Designing a nanobody against a phage glutaredoxin

A tyrosine on a β-strand anchors this site on a glutaredoxin from Caudoviricetes, with leucines on the strands beside it and a helix and an acidic loop nearby. The binder is a nanobody, numbered sequentially along its chain. Every structure and binding outcome here is computed, and none has been measured.

Target sequence: MKDEFLIYSKVGCGYCDKLAALMSQHNIPHTKLTLGEDYTIDDFVEKFGRTTFPRVLFNEELVGGMRETAQYLVKHGYVTK

Starting nanobody: EVQLVESGGGLVQAGGSLGLSCSASGLTVSDAINGWYRQAPGKQREFVARILPSGKTDYADTVKGRFTISRDNAKNTVYLQMNSLKPEDTAVYYCSSLKLFGARYWGQGTLVTVSS

This is the structural model for those sequences.
Amino acid sequence: MKDEFLIYSKVGCGYCDKLAALMSQHNIPHTKLTLGEDYTIDDFVEKFGRTTFPRVLFNEELVGGMRETAQYLVKHGYVTK
Amino acid sequence: EVQLVESGGGLVQAGGSLGLSCSASGLTVSDAINGWYRQAPGKQREFVARILPSGKTDYADTVKGRFTISRDNAKNTVYLQMNSLKPEDTAVYYCSSLKLFGARYWGQGTLVTVSS
Repeated sequence: MKDEFLIYSKVGCGYCDKLAALMSQHNIPHTKLTLGEDYTIDDFVEKFGRTTFPRVLFNEELVGGMRETAQYLVKHGYVTK
Repeated sequence: EVQLVESGGGLVQAGGSLGLSCSASGLTVSDAINGWYRQAPGKQREFVARILPSGKTDYADTVKGRFTISRDNAKNTVYLQMNSLKPEDTAVYYCSSLKLFGARYWGQGTLVTVSS
């Protein structure tokens, strides 16, 4: 019962919003976290390094950004191409 | 070591109210996603409520308007206020804390029984 995606996002992140909407559309459990509201930039950099948004975790494992997560969802049968 | 200890479960009549508490140690509740889940006999565990570090809340449709999740950061404690209870709310209630950038932890559960 730990099968939930965590989306580390920020205000104004188009890819973050698109990914969350895709997951909602397909009833994929997820939580979107917002920089400055739920976590700090220092925490983000400590975990992920200097990189782009979104960063996505699933069951404590890094999936990646938007592209890697979309590929993951297709590969594991959450979404069809 | 992370520990989550639920309390406040018990027997209550339909229409009544009950408050649950989840006392946390080994993590800071304001830095985690805290939630409540429940499991009725013979059923899968289901989401009830969660509160984000920002304070934003989310609820299962079956409890919206009746249940309220909150937290007290000074006491490092998460609460679930349950009002207008129904027999179908009978379940073992589990608190959960998901550390951002880390693992999810569970409490032992507390039984809530709602009699008609």

Each mutant is made from the running best and compared with it. Swaps are always in the nanobody.

1. F101Y adds a hydroxyl to a CDR3 ring that lies against target Y8, Y39, D43, K47 and F48, with its backbone hydrogen-bonded to Y8. The mutant is predicted to bind far worse. No reliable pose emerges, and I suspect the pocket has little room for an extra polar group.

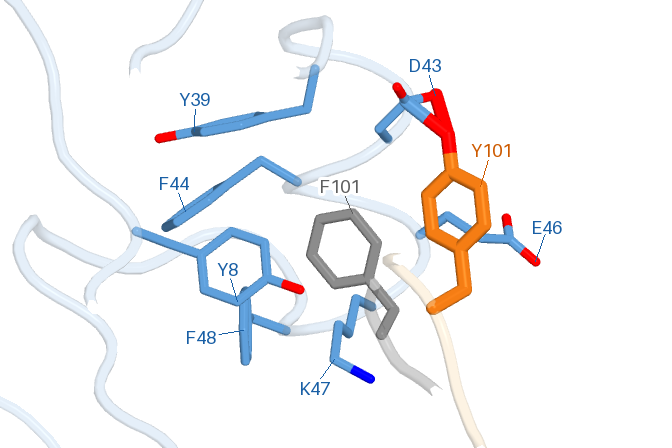
F101Y near target Y8, Y39, D43, K47 and F48, with the old side chain gray, the new one orange and target residues blue. Dashes in these pictures mark polar contacts in a single prediction; the description keeps to bonds found in a majority of the models.

2. L98E/G102D makes two CDR3 positions acidic, where L98 rests on target L6 and G102 grazes target E60. The pair is predicted to destabilize the complex severely. The binder cannot be placed with confidence. Charge against a leucine and repulsion from nearby glutamates are both plausible causes.

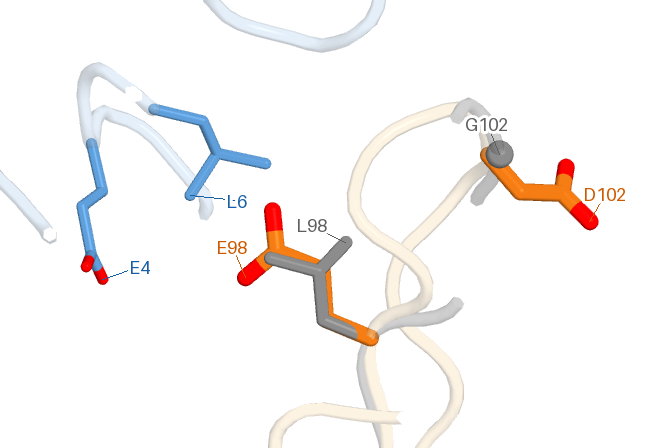
L98E/G102D laid onto the earlier pose, with target E4 and L6.

3. S54E/A103S replaces a CDR2 serine that touches target E37 and hydrogen-bonds to D38, and a CDR3 alanine that only brushes target E60. Predicted binding is about the same, so neither swap is kept. E54 finds no lasting partner, while S103 hydrogen-bonds to E60. The pose shifts, and binder R50 trades its salt bridge with target E4 for one with D38. Gains and losses may simply cancel.

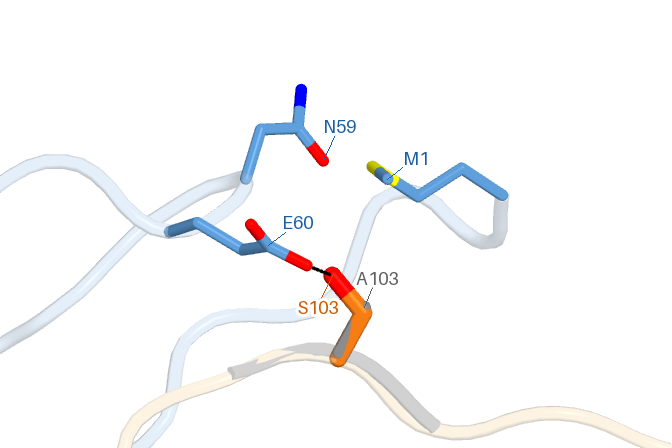
A103S near target M1, N59 and E60, with the old binder laid onto the new pose.

4. F101M/G102R exchanges the ring beside target Y8 and F48 for a flexible chain, and puts arginine at the glycine near target E60. This is a poorer predicted binder. It has no trustworthy pose. Methionine may fill the pocket less well than a flat ring, though the arginine could also be responsible.

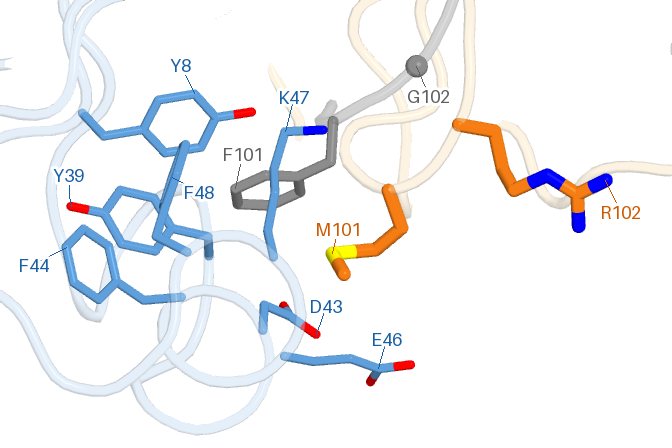
F101M/G102R with target Y8, Y39, D43, K47 and F48.

5. I33M/L98F alters a CDR1 isoleucine lying on target T31 and L33, and the leucine on target L6. By the score, the mutant is level with the running best and is set aside. M33 now meets L6, and F98 touches L6 and E60. The strand surface seems to accept a different hydrophobic arrangement without rewarding it.

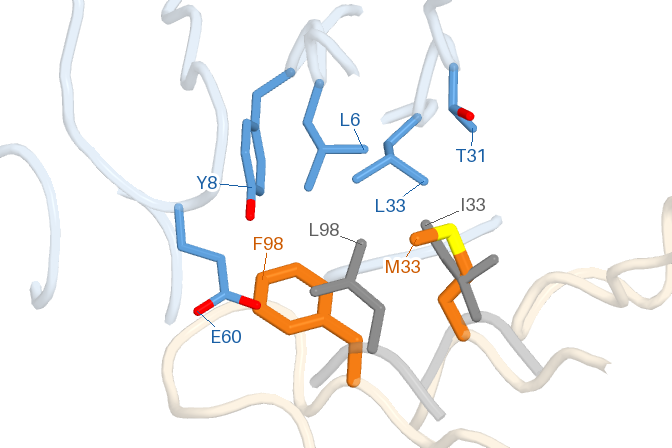
I33M/L98F with target L6, Y8, T31, L33 and E60.

6. L52S/K56Y changes two CDR2 residues: L52 sits on target T31 and L33, and K56 forms a salt bridge with target E37. The mutant is predicted to bind more tightly and becomes the running best. S52 hydrogen-bonds to D38 and Y56 lies against E37. In the shifted pose, binder R50 leaves target E4 for D38, and binder S54 bonds to the E37 backbone. CDR2 probably fits the acidic loop better, although neither swap can be credited alone.

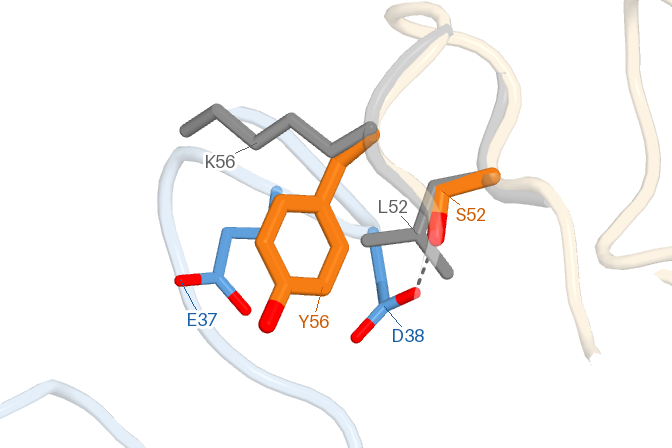
L52S/K56Y by target E37 and D38, with the old binder laid onto the new pose.

7. S52N/F101P enlarges the serine bonded to target D38 and removes the ring, which now touches target Y8, D43, K47, F48 and L57. A far poorer predicted binder results. The model finds no dependable pose. Proline lacks both the ring's reach and a backbone NH, so it is the likelier cause, but the asparagine is not tested separately.

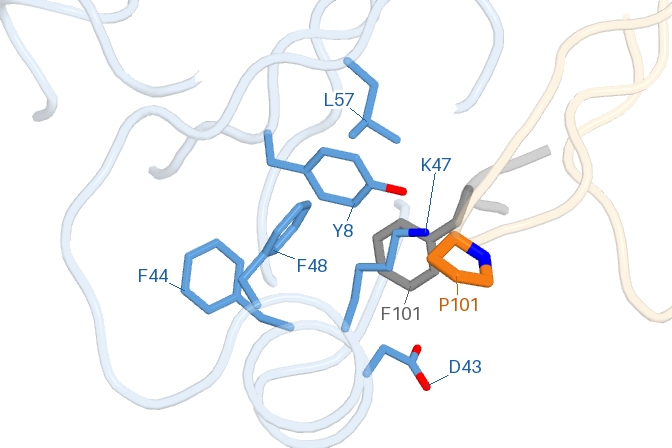
F101P with target Y8, D43, K47, F48 and L57.

8. D58N neutralizes a CDR2 aspartate that has no persistent contact with the target. The swap is predicted to stabilize the complex and is carried forward. N58 only skims target E37 and D38, while the hydrogen bonds from binder S52 to D38 and from S54 to the E37 backbone disappear. The benefit therefore looks electrostatic, with less negative charge facing an acidic loop.

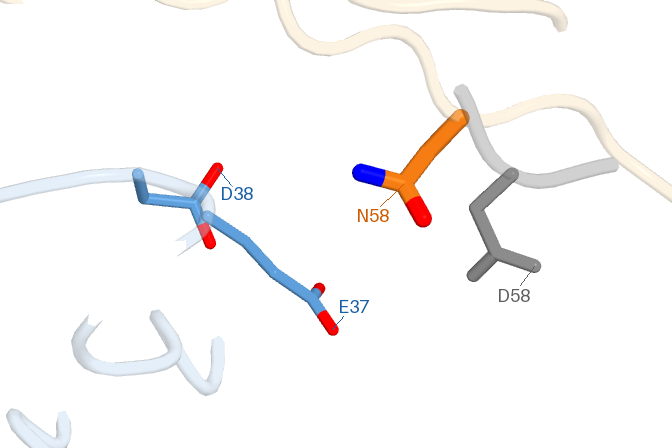
D58N beside target E37 and D38.

9. S30G trims a CDR1 serine that stands clear of the target. Predicted binding is essentially unchanged, and the serine stays. Glycine makes no steady contact either, as expected for a position outside the interface.

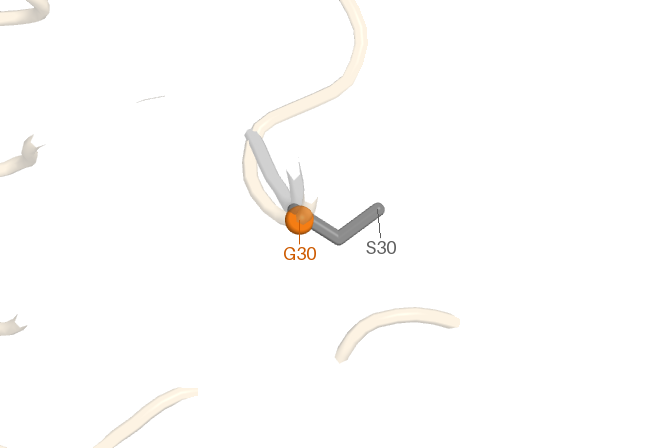
S30G, with no target residue close enough to be drawn.

10. L98V/R104I shortens the leucine on target L6 and replaces a CDR3 arginine that salt-bridges target E4 and hydrogen-bonds to T31. The mutant is predicted to bind more weakly. V98 scarcely reaches L6, Y8 and L33, and I104 makes only nonpolar contact with E4, L6 and T31. Binder R45 picks up a salt bridge to E4, apparently too little to offset looser packing, the missing arginine, or both.

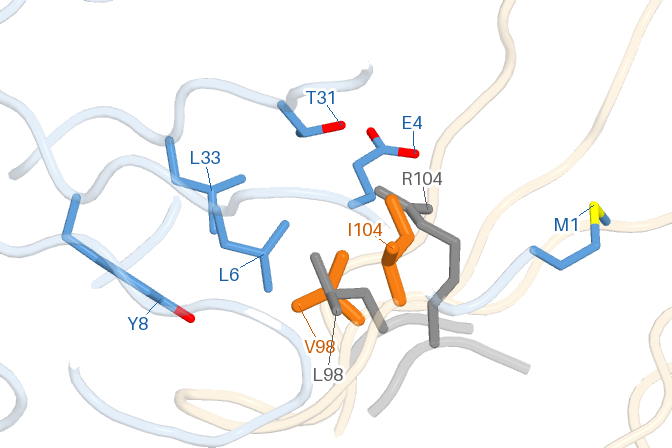
L98V/R104I with target E4, L6, Y8, T31 and L33.

11. Y56T/G102T puts threonine in place of the tyrosine on target E37 and the glycine at the edge of target L6 and E60. By the score it is markedly inferior. Both threonines keep much the same neighbors, and binder S52 moves its hydrogen bond from the E37 backbone to D38. These contacts do not explain so large a drop. The tyrosine's broad face or the glycine's backbone freedom may matter.

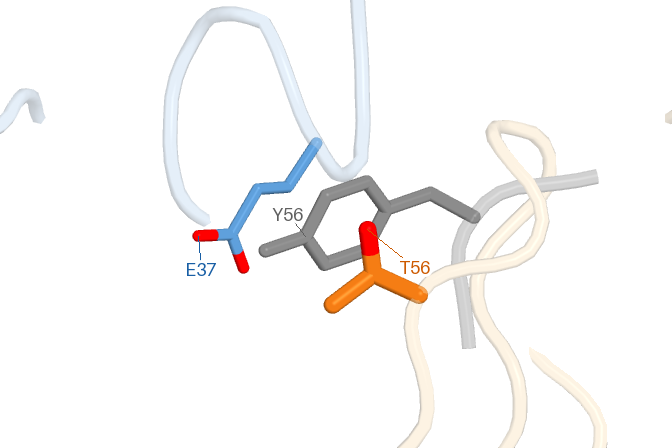
Y56T against target E37.

12. S52A/F101Y removes a hydroxyl now bonded to the target E37 backbone and adds one to the ring beside target Y8 and F48. Together the swaps are predicted to destabilize the complex greatly. A52 touches D38 but makes no hydrogen bond. Y101 bonds to target E46 and, of the old pocket contacts, keeps only K47. The ring seems to have slipped from its seat, though the alanine may add to the cost.

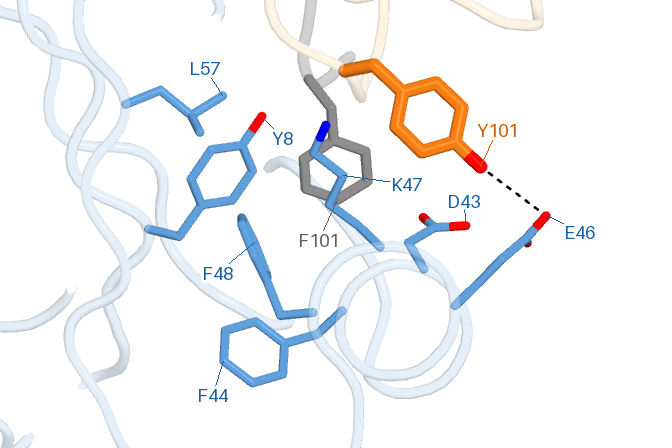
F101Y with target Y8, D43, E46, K47, F48 and L57.

13. F101Y/A103L pairs the same change to the pocket ring with a larger residue in place of the alanine on target E60. This mutant is predicted to bind much worse. Yet Y101 keeps the phenylalanine's contacts and adds a hydrogen bond to the target D43 backbone, and L103 reaches target M1, N59 and E60. The contacts do not account for the loss. Given the first mutant, I suspect the hydroxyl is costly even when the ring stays seated.

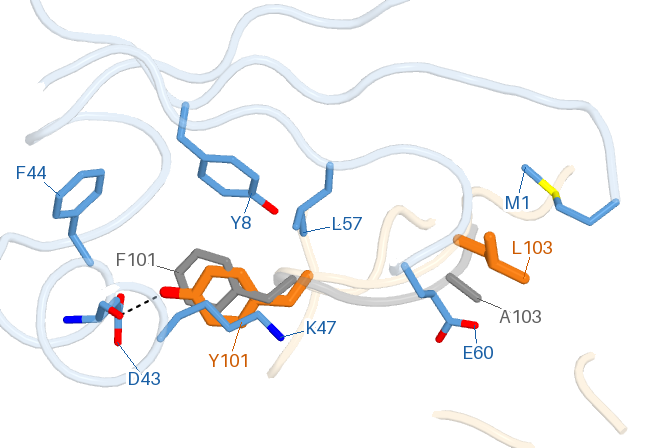
F101Y/A103L with target M1, Y8, D43, K47, L57 and E60.

14. A32N/A103P changes a CDR1 alanine with no stable target contact and the CDR3 alanine on target E60. The result is a better predicted binder, and it takes over as the running best. N32 remains off the target and P103 still rests on E60. The backbone hydrogen bond to target Y8 passes from binder F101 to L100. Proline may hold CDR3 in a favorable shape, but an indirect effect of N32 cannot be excluded.

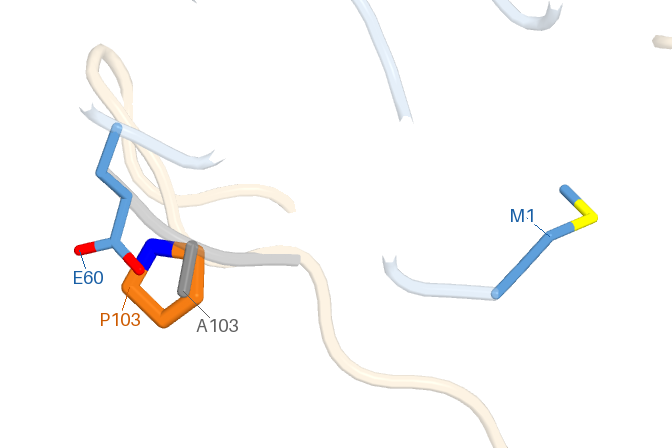
A103P near target M1 and E60.

15. S54K puts a positive charge at a serine that by now only grazes target E37. The swap is predicted to leave the complex about as stable and is not kept. K54 merely brushes target T40, and binder Y56 loses a hydrogen bond to E37. Since glutamate was also tolerated here, alongside A103S, the position seems peripheral.

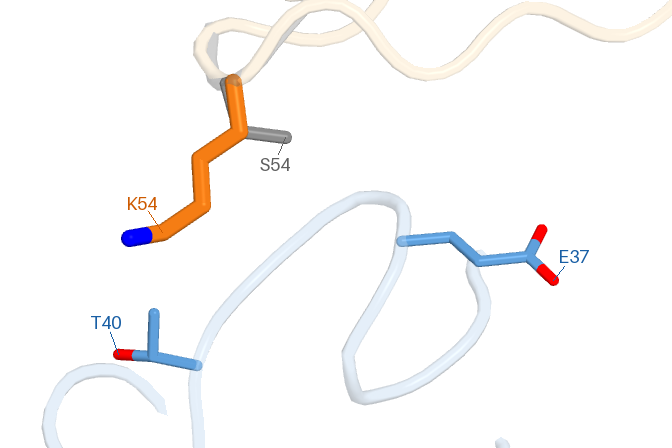
S54K near target E37 and T40.

16. L100G strips the side chain from a CDR3 leucine that lies against target Y39 and D43 and whose backbone bonds to Y8. The mutant is predicted to bind far more weakly. No convincing pose remains. Glycine probably both removes the packing and loosens the loop that presents F101.

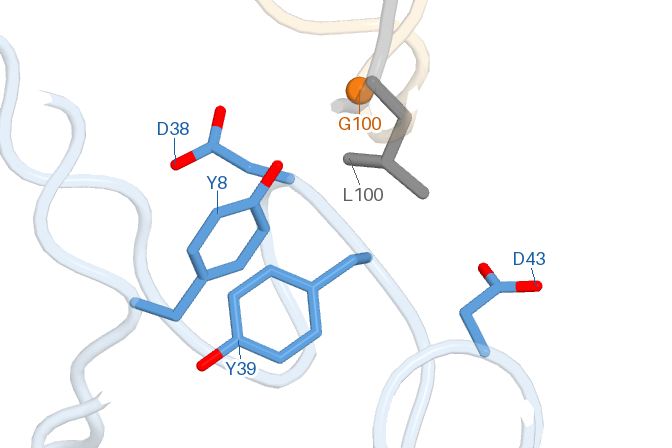
L100G with target Y8, D38, Y39 and D43.

The best design overall is mutant 14, which carries A32N/L52S/K56Y/D58N/A103P and is predicted to bind far better than the starting nanobody, with a confidently modelled interface.

Final nanobody: EVQLVESGGGLVQAGGSLGLSCSASGLTVSDNINGWYRQAPGKQREFVARISPSGYTNYADTVKGRFTISRDNAKNTVYLQMNSLKPEDTAVYYCSSLKLFGPRYWGQGTLVTVSS

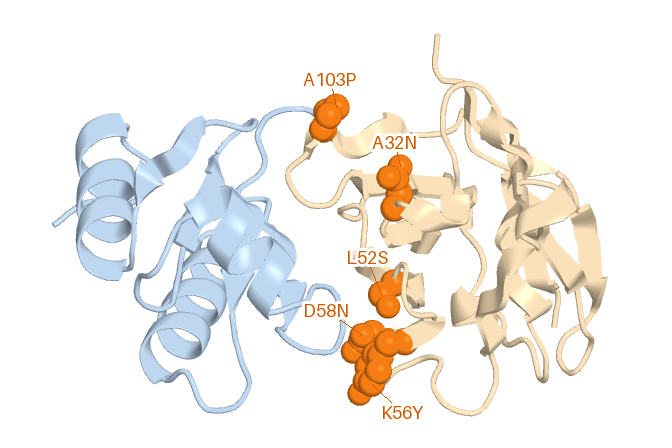
The final complex, with the target pale blue, the binder pale orange and side chains that differ from the start as orange spheres.

The predictions favor a hydrophobic CDR3 tip at the center of this site. Binder F101 fills the pocket formed by target Y8, D43, K47, F48 and L57, and L100 covers target Y39 and D43 while its backbone bonds to Y8. On the strands, they favor a leucine-sized or larger hydrophobe at binder 98 against target L6, and R104 paired with target E4 and T31. Proline suits binder 103 beside target E60, although it arrived together with N32.

At the acidic loop of target E37 and D38, the favored CDR2 offers R50 for a salt bridge, a small hydrogen-bonding serine at 52, tyrosine at 56 and neutral asparagine at 58. Binder positions 30 and 54 appear forgiving. The clearest things to avoid are tyrosine at 101, glycine at 100 and a negative charge at 58. Every mutant that removed the ring at 101 or replaced G102 also lost predicted affinity, though each carried a second swap, so both residues are best left as they are.